The target, a carrier domain-containing protein from Sphingobacteriaceae: MTIKEALTTKAENLSLSSAKVELALYEANFDGATEYNAELQGMQLDLVYVTLLLESISVSEVREDDVSIKFTSDLKGIVSAIMRKWGLVDPFAPARPTVKQKQIW

The starting binder, a nanobody: EVQLVESGGGLVQAGESLRLSCAASGSDGYIPYMGWYRQPPGKQREGVAAIILGRLKIYAESVKGRFAISKANAKNTVYLQMNSLRPEDTAVYYCKVLEGDRSYWGQGTQVTVSS

This is the structural model for those sequences.
Amino acid sequence: MTIKEALTTKAENLSLSSAKVELALYEANFDGATEYNAELQGMQLDLVYVTLLLESISVSEVREDDVSIKFTSDLKGIVSAIMRKWGLVDPFAPARPTVKQKQIW
Amino acid sequence: EVQLVESGGGLVQAGESLRLSCAASGSDGYIPYMGWYRQPPGKQREGVAAIILGRLKIYAESVKGRFAISKANAKNTVYLQMNSLRPEDTAVYYCKVLEGDRSYWGQGTQVTVSS
Repeated sequence: MTIKEALTTKAENLSLSSAKVELALYEANFDGATEYNAELQGMQLDLVYVTLLLESISVSEVREDDVSIKFTSDLKGIVSAIMRKWGLVDPFAPARPTVKQKQIW
Repeated sequence: EVQLVESGGGLVQAGESLRLSCAASGSDGYIPYMGWYRQPPGKQREGVAAIILGRLKIYAESVKGRFAISKANAKNTVYLQMNSLRPEDTAVYYCKVLEGDRSYWGQGTQVTVSS
């Protein structure tokens, strides 16, 4: 499958147009017509998906209705999971309350 | 193999600013992730800020509005502008990059903020 096909499938939950998918890949310097290799390109494709998720979160939070709040929370969970998968900075990591942490010493 | 050099750390007073830089060398490849992490005294390393795919900037909640990450277009160099510094920002700051399927860390630069 091509990189464009892989991103389209991965981002099905966002109901994006083909043009939006192509633009996201173009802005990431990613050739969507090239065959997708998950071993070499899985992290980069996940990062493109994260950019699309964050954009959707930003648009939805401007509206601040009950449906948008639920949808946004679900998308933030996906972002956090991807960022933890790759050991990356998680913008939605919860504050660390000291009560929940075990004493190390 | 990518080599990272951090610089710009030092001792400053609370409310002052510092600018860190991280220069990545030894690569002709695309670097999709460049990020800053810090290790406060006696604590685990934590994420601070990152630039994704050369354009999307993300921040830990504790530094939003005070820190700004940027990248030099012609170089694989990332900067962290740290404004309104607080004693709790005292840490060793590390640069991390991803290239291909590998991650690379710098050796760190000390930032000390006195009260």

The site pairs a largely hydrophobic helical face of the target, including M43, Q44, L47 and T51, with a loop running from G87 to P91. The binder's CDR1 and CDR2 cover the helix and reach target E27 and A28, while binder Y33, Y37 and K96 hydrogen-bond to the loop's backbone. Numbering is sequential along each chain and follows no antibody scheme. All structures and outcomes here are computed, and none comes from an experiment.

## Candidate 1: L53A

Binder L53, in CDR2, rests against target A28, L47 and V48. The binder with L53A should bind less avidly than the incumbent, the best design so far. No reliable pose emerges, but alanine is probably too short to cover this hydrophobic patch.

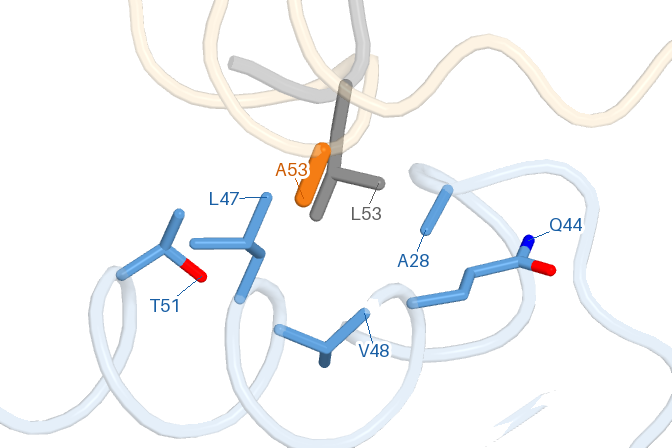
L53A beside target A28, L47 and V48, with the old side chain in gray, the new one in orange and target residues in blue. Each close-up shows one of several predicted models, with close polar atoms joined by dashes; some don't hold up in repeat predictions, and the text doesn't count them.

## Candidate 2: I58F

Binder I58, also in CDR2, touches target V89 and P91. Once I58F is introduced, the predicted interaction weakens. The binder's placement becomes uncertain, perhaps because a rigid ring fits poorly against the loop.

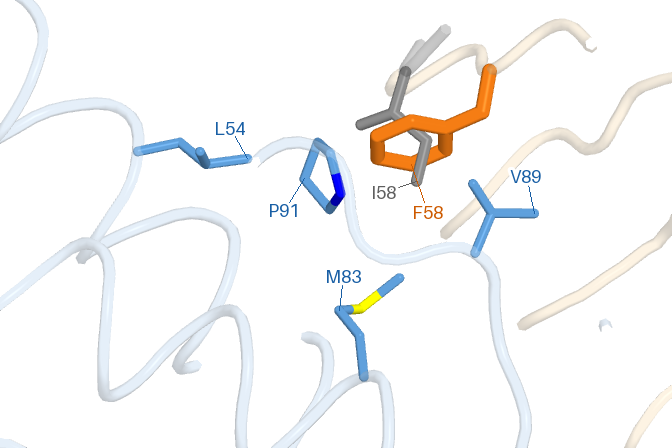
I58F near target V89 and P91.

## Candidate 3: Y33V

In CDR1, binder Y33 lies against target L88 and hydrogen-bonds to the V89 backbone. The Y33V variant's modelled grip is far looser than before. There is no dependable pose to inspect, though valine lacks both the reach and the hydroxyl that likely secure the loop.

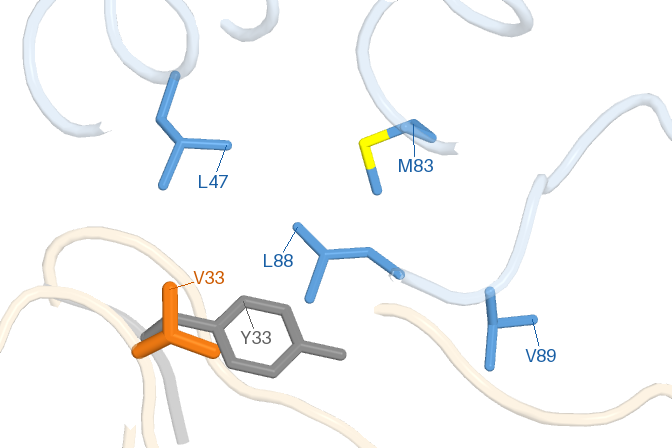
Y33V with target L47, L88 and V89.

## Candidate 4: L98V

Binder L98, in CDR3, contacts target M43 and L88. The L98V variant's engagement with the target is predicted to intensify, making it the incumbent. Valine keeps M43 and gives up L88. A smaller side chain may sit more comfortably here, but the contacts alone do not explain the gain.

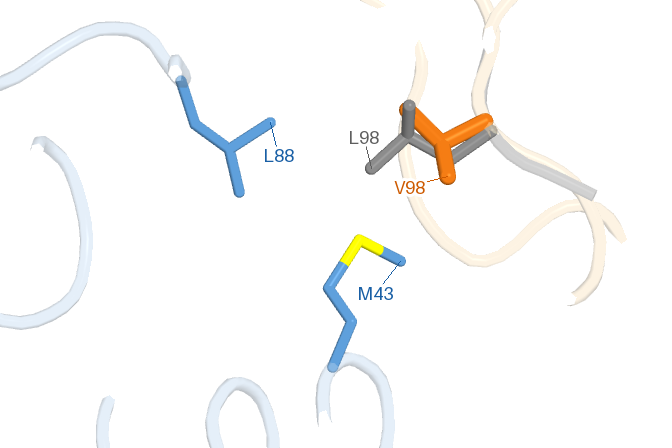
L98V alongside target M43 and L88.

## Candidate 5: Y30F+I58L

In the incumbent, CDR1's Y30 only grazes target A28, N29 and Q44, while binder I58 meets target V89 and P91. The computed interface after Y30F+I58L is plausibly more stable, and both edits carry forward.

F30 settles onto the residues that tyrosine grazed, L58 retains only P91, and binder P32 picks up target Q44. Dropping the hydroxyl may let the ring sit closer, although this candidate cannot separate the edits.

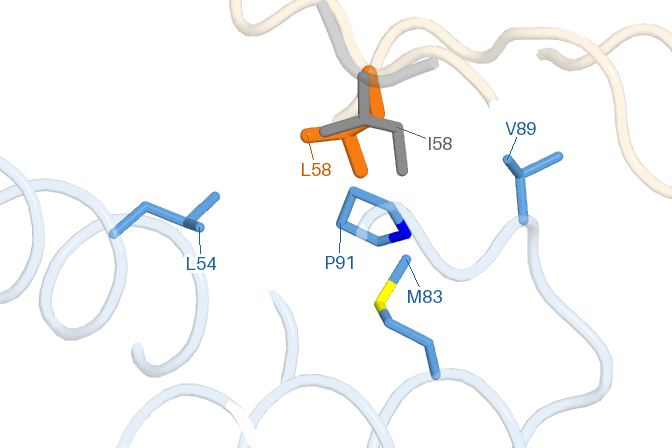
I58L near target V89 and P91.

## Candidate 6: P32Y

Binder P32, in CDR1, now touches target M43 and Q44. With P32Y, the binder is expected to bind more avidly, and it becomes the incumbent.

Tyrosine keeps those partners and adds L47. Elsewhere, binder Y33 gains target L47, I52 gains T51 and D101 gains L40, while F30 loses Q44. The larger side chain probably fills space along the helix and helps its neighbours settle.

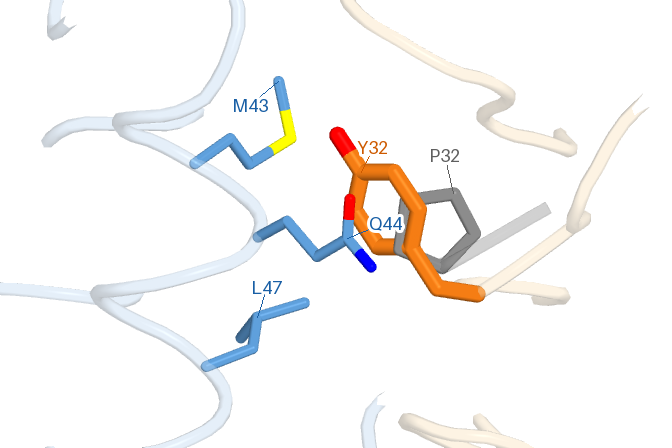
P32Y against target M43, Q44 and L47.

## Candidate 7: G100W

Binder G100, in CDR3, just brushes target L40. Once G100W is introduced, the modelled interaction weakens sharply. Tryptophan also makes only glancing contact, and binder R55 adds packing against target E27. Neither explains the drop, so CDR3 may need glycine's backbone flexibility.

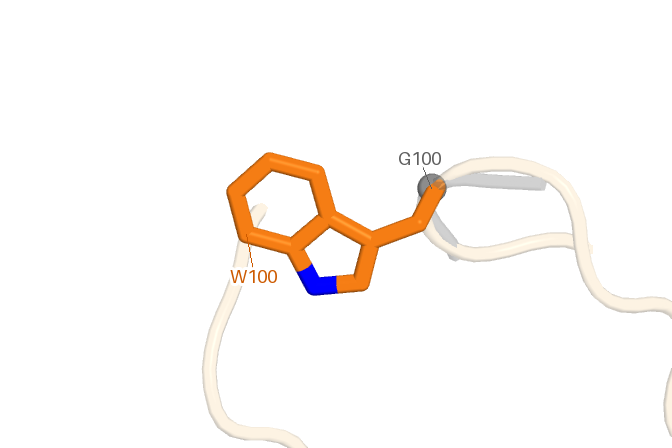
G100W, with no target residue close enough to be drawn.

## Candidate 8: Y32W

Binder Y32 spans target M43, Q44 and L47. The Y32W variant's predicted grip is looser than before. Tryptophan reaches the same residues, but binder Y33 and L53 lose target L47, and I52 loses T51. The bigger ring seems to prop its neighbours away from the helix.

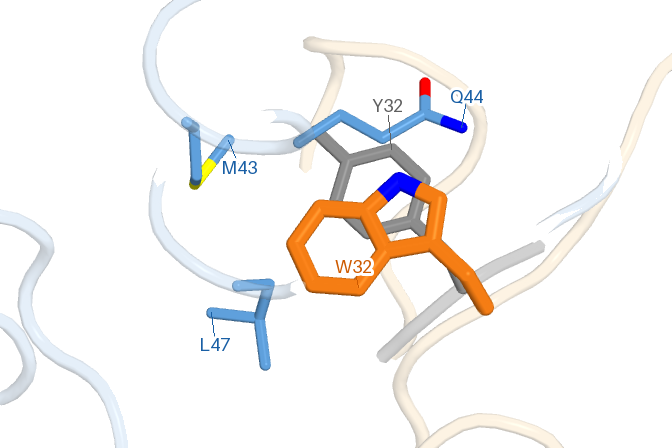
Y32W beside target M43, Q44 and L47.

## Candidate 9: Y32S+R55H

Binder Y32 covers target M43, Q44 and L47, and CDR2's R55 forms a salt bridge with target E27. The Y32S+R55H variant's computed engagement fades markedly. Serine keeps only Q44, histidine finds no steady partner, and binder Y33 loses target L47. Lost packing, lost charge pairing or both could be responsible.

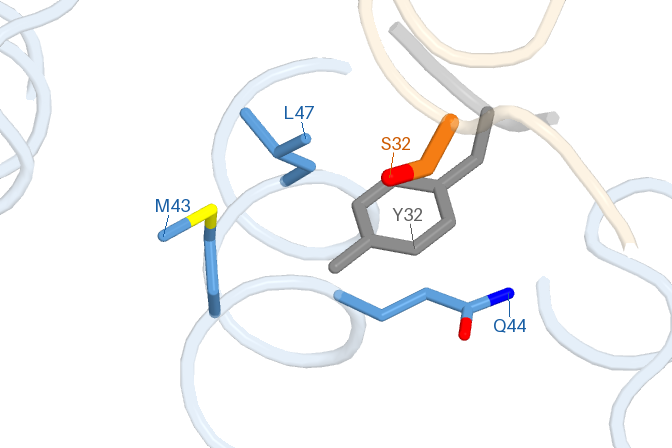
Y32S with target M43, Q44 and L47.

## Candidate 10: Y33M+K96R

Binder Y33 contacts target L47 and L88 and hydrogen-bonds to the V89 backbone, while CDR3's K96 bonds to the backbone of target G87. The interface after Y33M+K96R is predicted to be far less stable. No trustworthy pose results. Disrupted hydrogen bonding to the loop is a reasonable guess, but neither edit can be singled out.

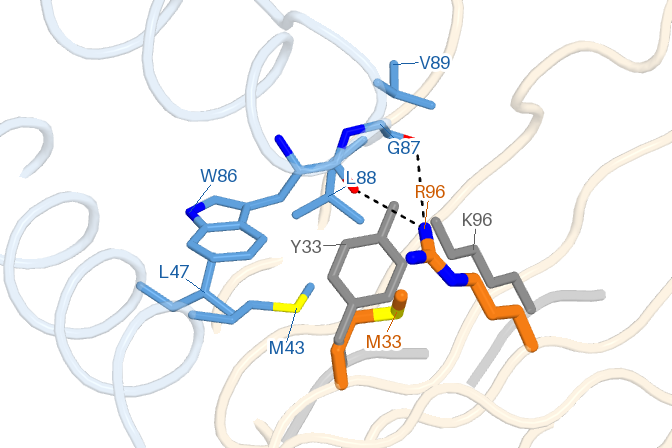
Y33M+K96R near target L47, G87, L88 and V89.

## Candidate 11: Y33R

This edit changes only binder Y33, which links target L47 with L88 and V89. The binder with Y33R should, by prediction, bind far less avidly than the incumbent. Its pose is unresolved. Arginine can donate hydrogen bonds, but its charged, flexible chain is probably a poor substitute for a ring between leucines.

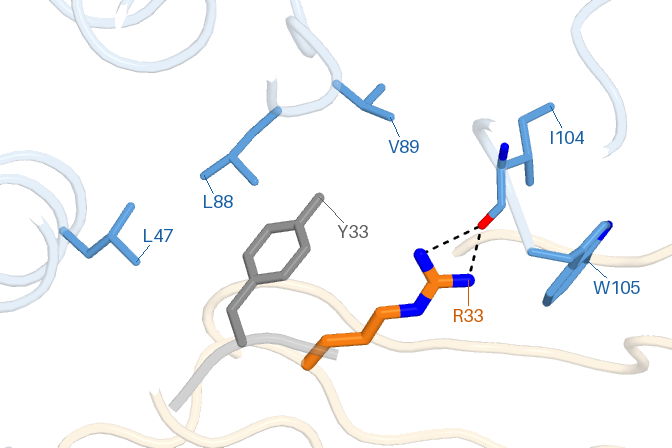
Y33R among target L47, L88 and V89.

## Candidate 12: L58I

Binder L58 touches target P91, and this edit restores the original isoleucine. Once L58I is introduced, the predicted interaction persists roughly unaltered, so L58 stays. Isoleucine regains target V89, while binder L53 loses target L47. The tie hints that Y30F drove the gain in candidate 5, though position 32 has changed since then.

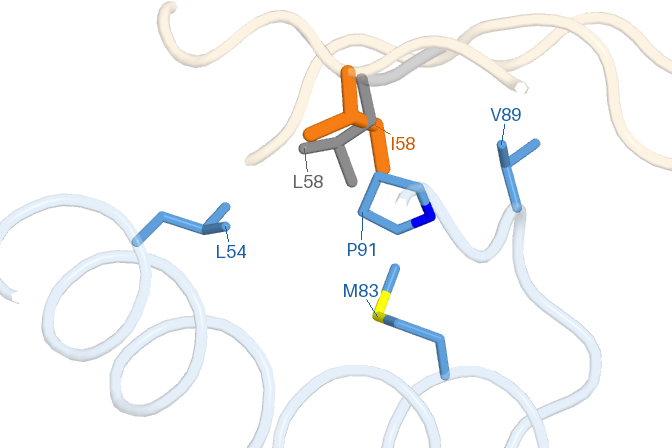
L58I beside target V89 and P91.

## Candidate 13: L56R

Binder L56, in CDR2, leans on target T51 and L54. The L56R variant's modelled grip is about as tight as before, and the incumbent stands. Arginine keeps L54, and binder I52 gains target V50. Arginine's hydrocarbon stem may stand in for leucine while its charge remains in water.

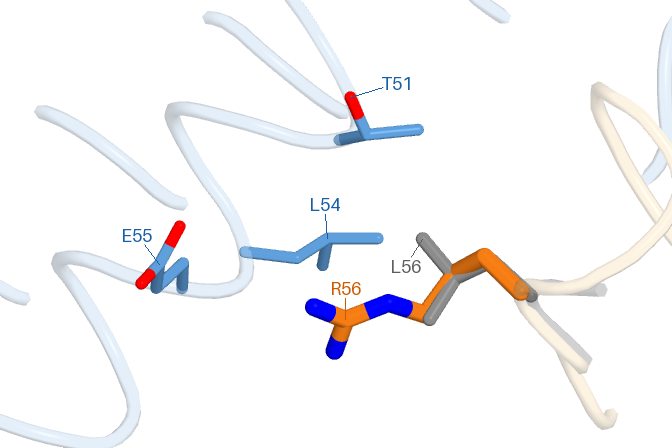
L56R near target T51, L54 and E55.

## Candidate 14: D101Y

In CDR3, binder D101 sits against target L40. The D101Y variant's engagement is expected to remain about steady, and the edit is not kept. Tyrosine also meets L40, while binder L53 loses target L47. The ring apparently finds little extra surface to use.

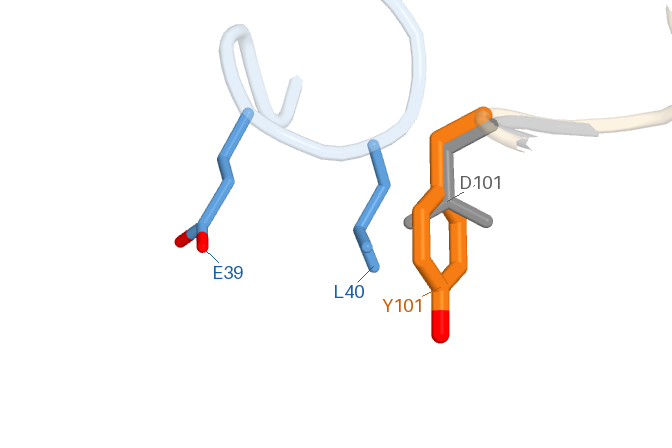
D101Y next to target E39 and L40.

## Candidate 15: Y32N

Binder Y32 lies across target M43, Q44 and L47. The modelled interface after Y32N is plausibly less stable. Asparagine merely skims Q44 and L47. Binder L53 trades target L47 and V48 for T51, which binder I52 loses, and binder D101 gains target Q41 and a hydrogen bond to the G42 backbone. These additions seem unable to replace the hydrophobic packing.

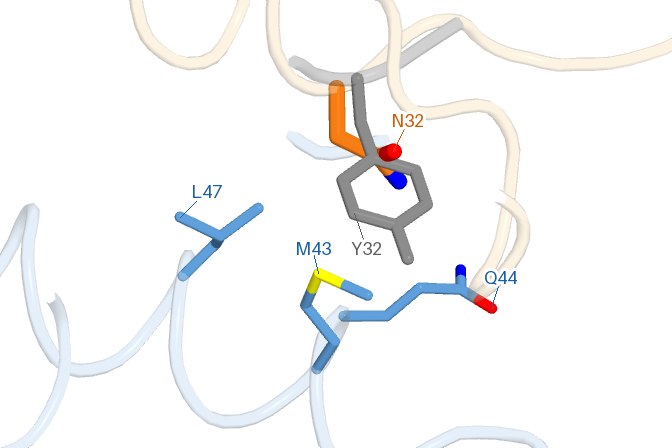
Y32N facing target M43, Q44 and L47.

## Candidate 16: F30P

Binder F30 rests on target A28 and N29. The binder with F30P is expected to bind far less avidly than the incumbent. Proline makes no lasting contact, binder Y33 loses target L47, and I52 loses T51. Besides removing the aromatic ring, proline may distort CDR1.

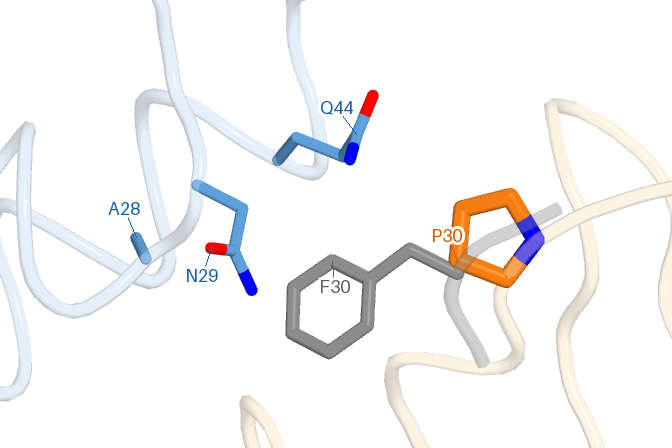
F30P near target A28, N29 and Q44.

## Candidate 17: I52R

Binder I52, in CDR2, nestles against target L47 and T51. Once I52R is introduced, the computed interaction weakens greatly. The binder takes a different pose, with arginine hydrogen-bonding to the backbone of target V89. The cost of burying a charge in the hydrophobic centre probably forces the move.

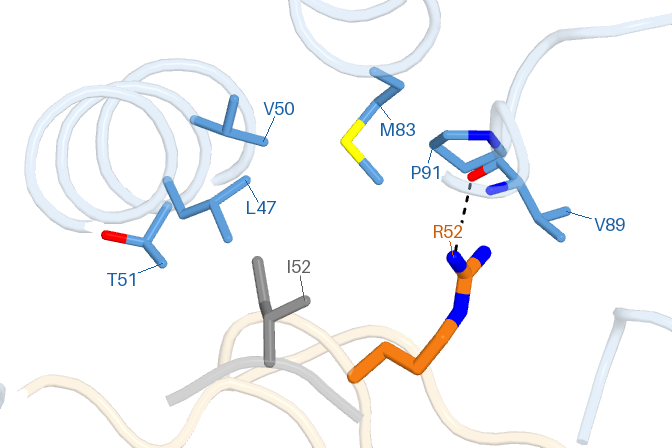
I52R among target L47, T51 and V89.

## Candidate 18: Y32I

Binder Y32 again starts against target M43, Q44 and L47. The Y32I variant's predicted grip is neither clearly tighter nor looser, so tyrosine stays.

Isoleucine holds only L47. Binder Y33 and I52 lose that residue, and I52 also loses target T51, but binder L53 gains target E27 and T51, and L58 gains L54. The redistributed packing may offset the losses, suggesting that position 32 need not be aromatic.

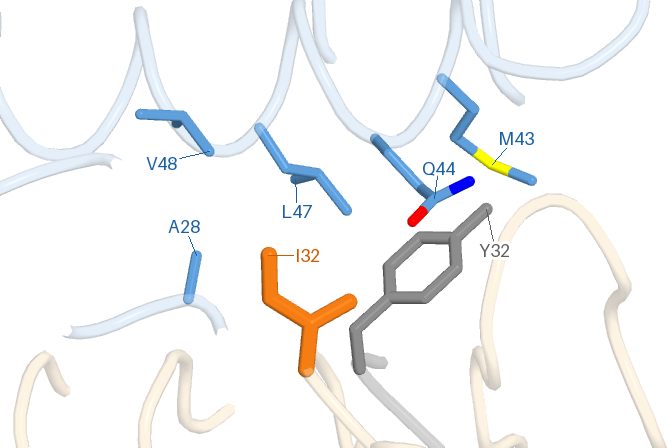
Y32I with target M43, Q44 and L47.

## What this target wants

The best design overall is Y30F+P32Y+I58L+L98V, which has a confidently modelled interface and is predicted to bind far better than the start: EVQLVESGGGLVQAGESLRLSCAASGSDGFIYYMGWYRQPPGKQREGVAAIILGRLKLYAESVKGRFAISKANAKNTVYLQMNSLRPEDTAVYYCKVVEGDRSYWGQGTQVTVSS

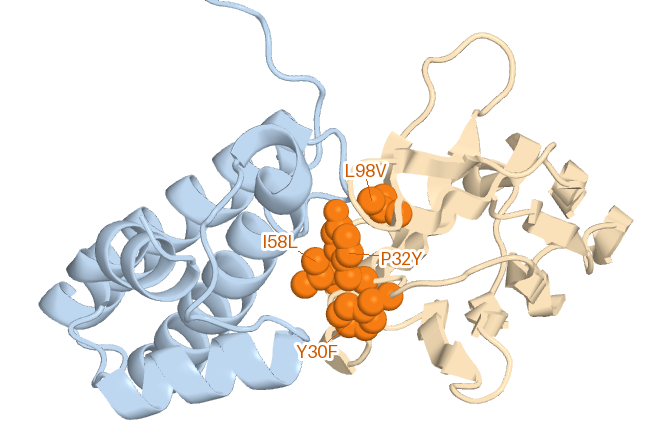
The final complex, with the target in pale blue, the binder in pale orange and the side chains that differ from the start as orange spheres.

The predictions favor close hydrophobic cover of the helix around target L47. That means keeping binder I52 and L53, with tyrosine or isoleucine at position 32, where proline, tryptophan and asparagine do less well. They also favor phenylalanine at binder position 30, against target A28 and N29, and a compact valine at 98, against target M43.

At the target's loop, the favored design keeps backbone hydrogen bonds from binder Y33, Y37 and K96, though only Y33 is tested alone. It also retains the salt bridge from binder R55 to target E27, whose contribution is never isolated. Binder position 58 accepts leucine or isoleucine, while 56 tolerates arginine and 101 tolerates tyrosine.

The predictions argue against phenylalanine at binder position 58 and alanine at 53. They argue most strongly against replacing Y33, or placing arginine at 52, proline at 30 or tryptophan at 100.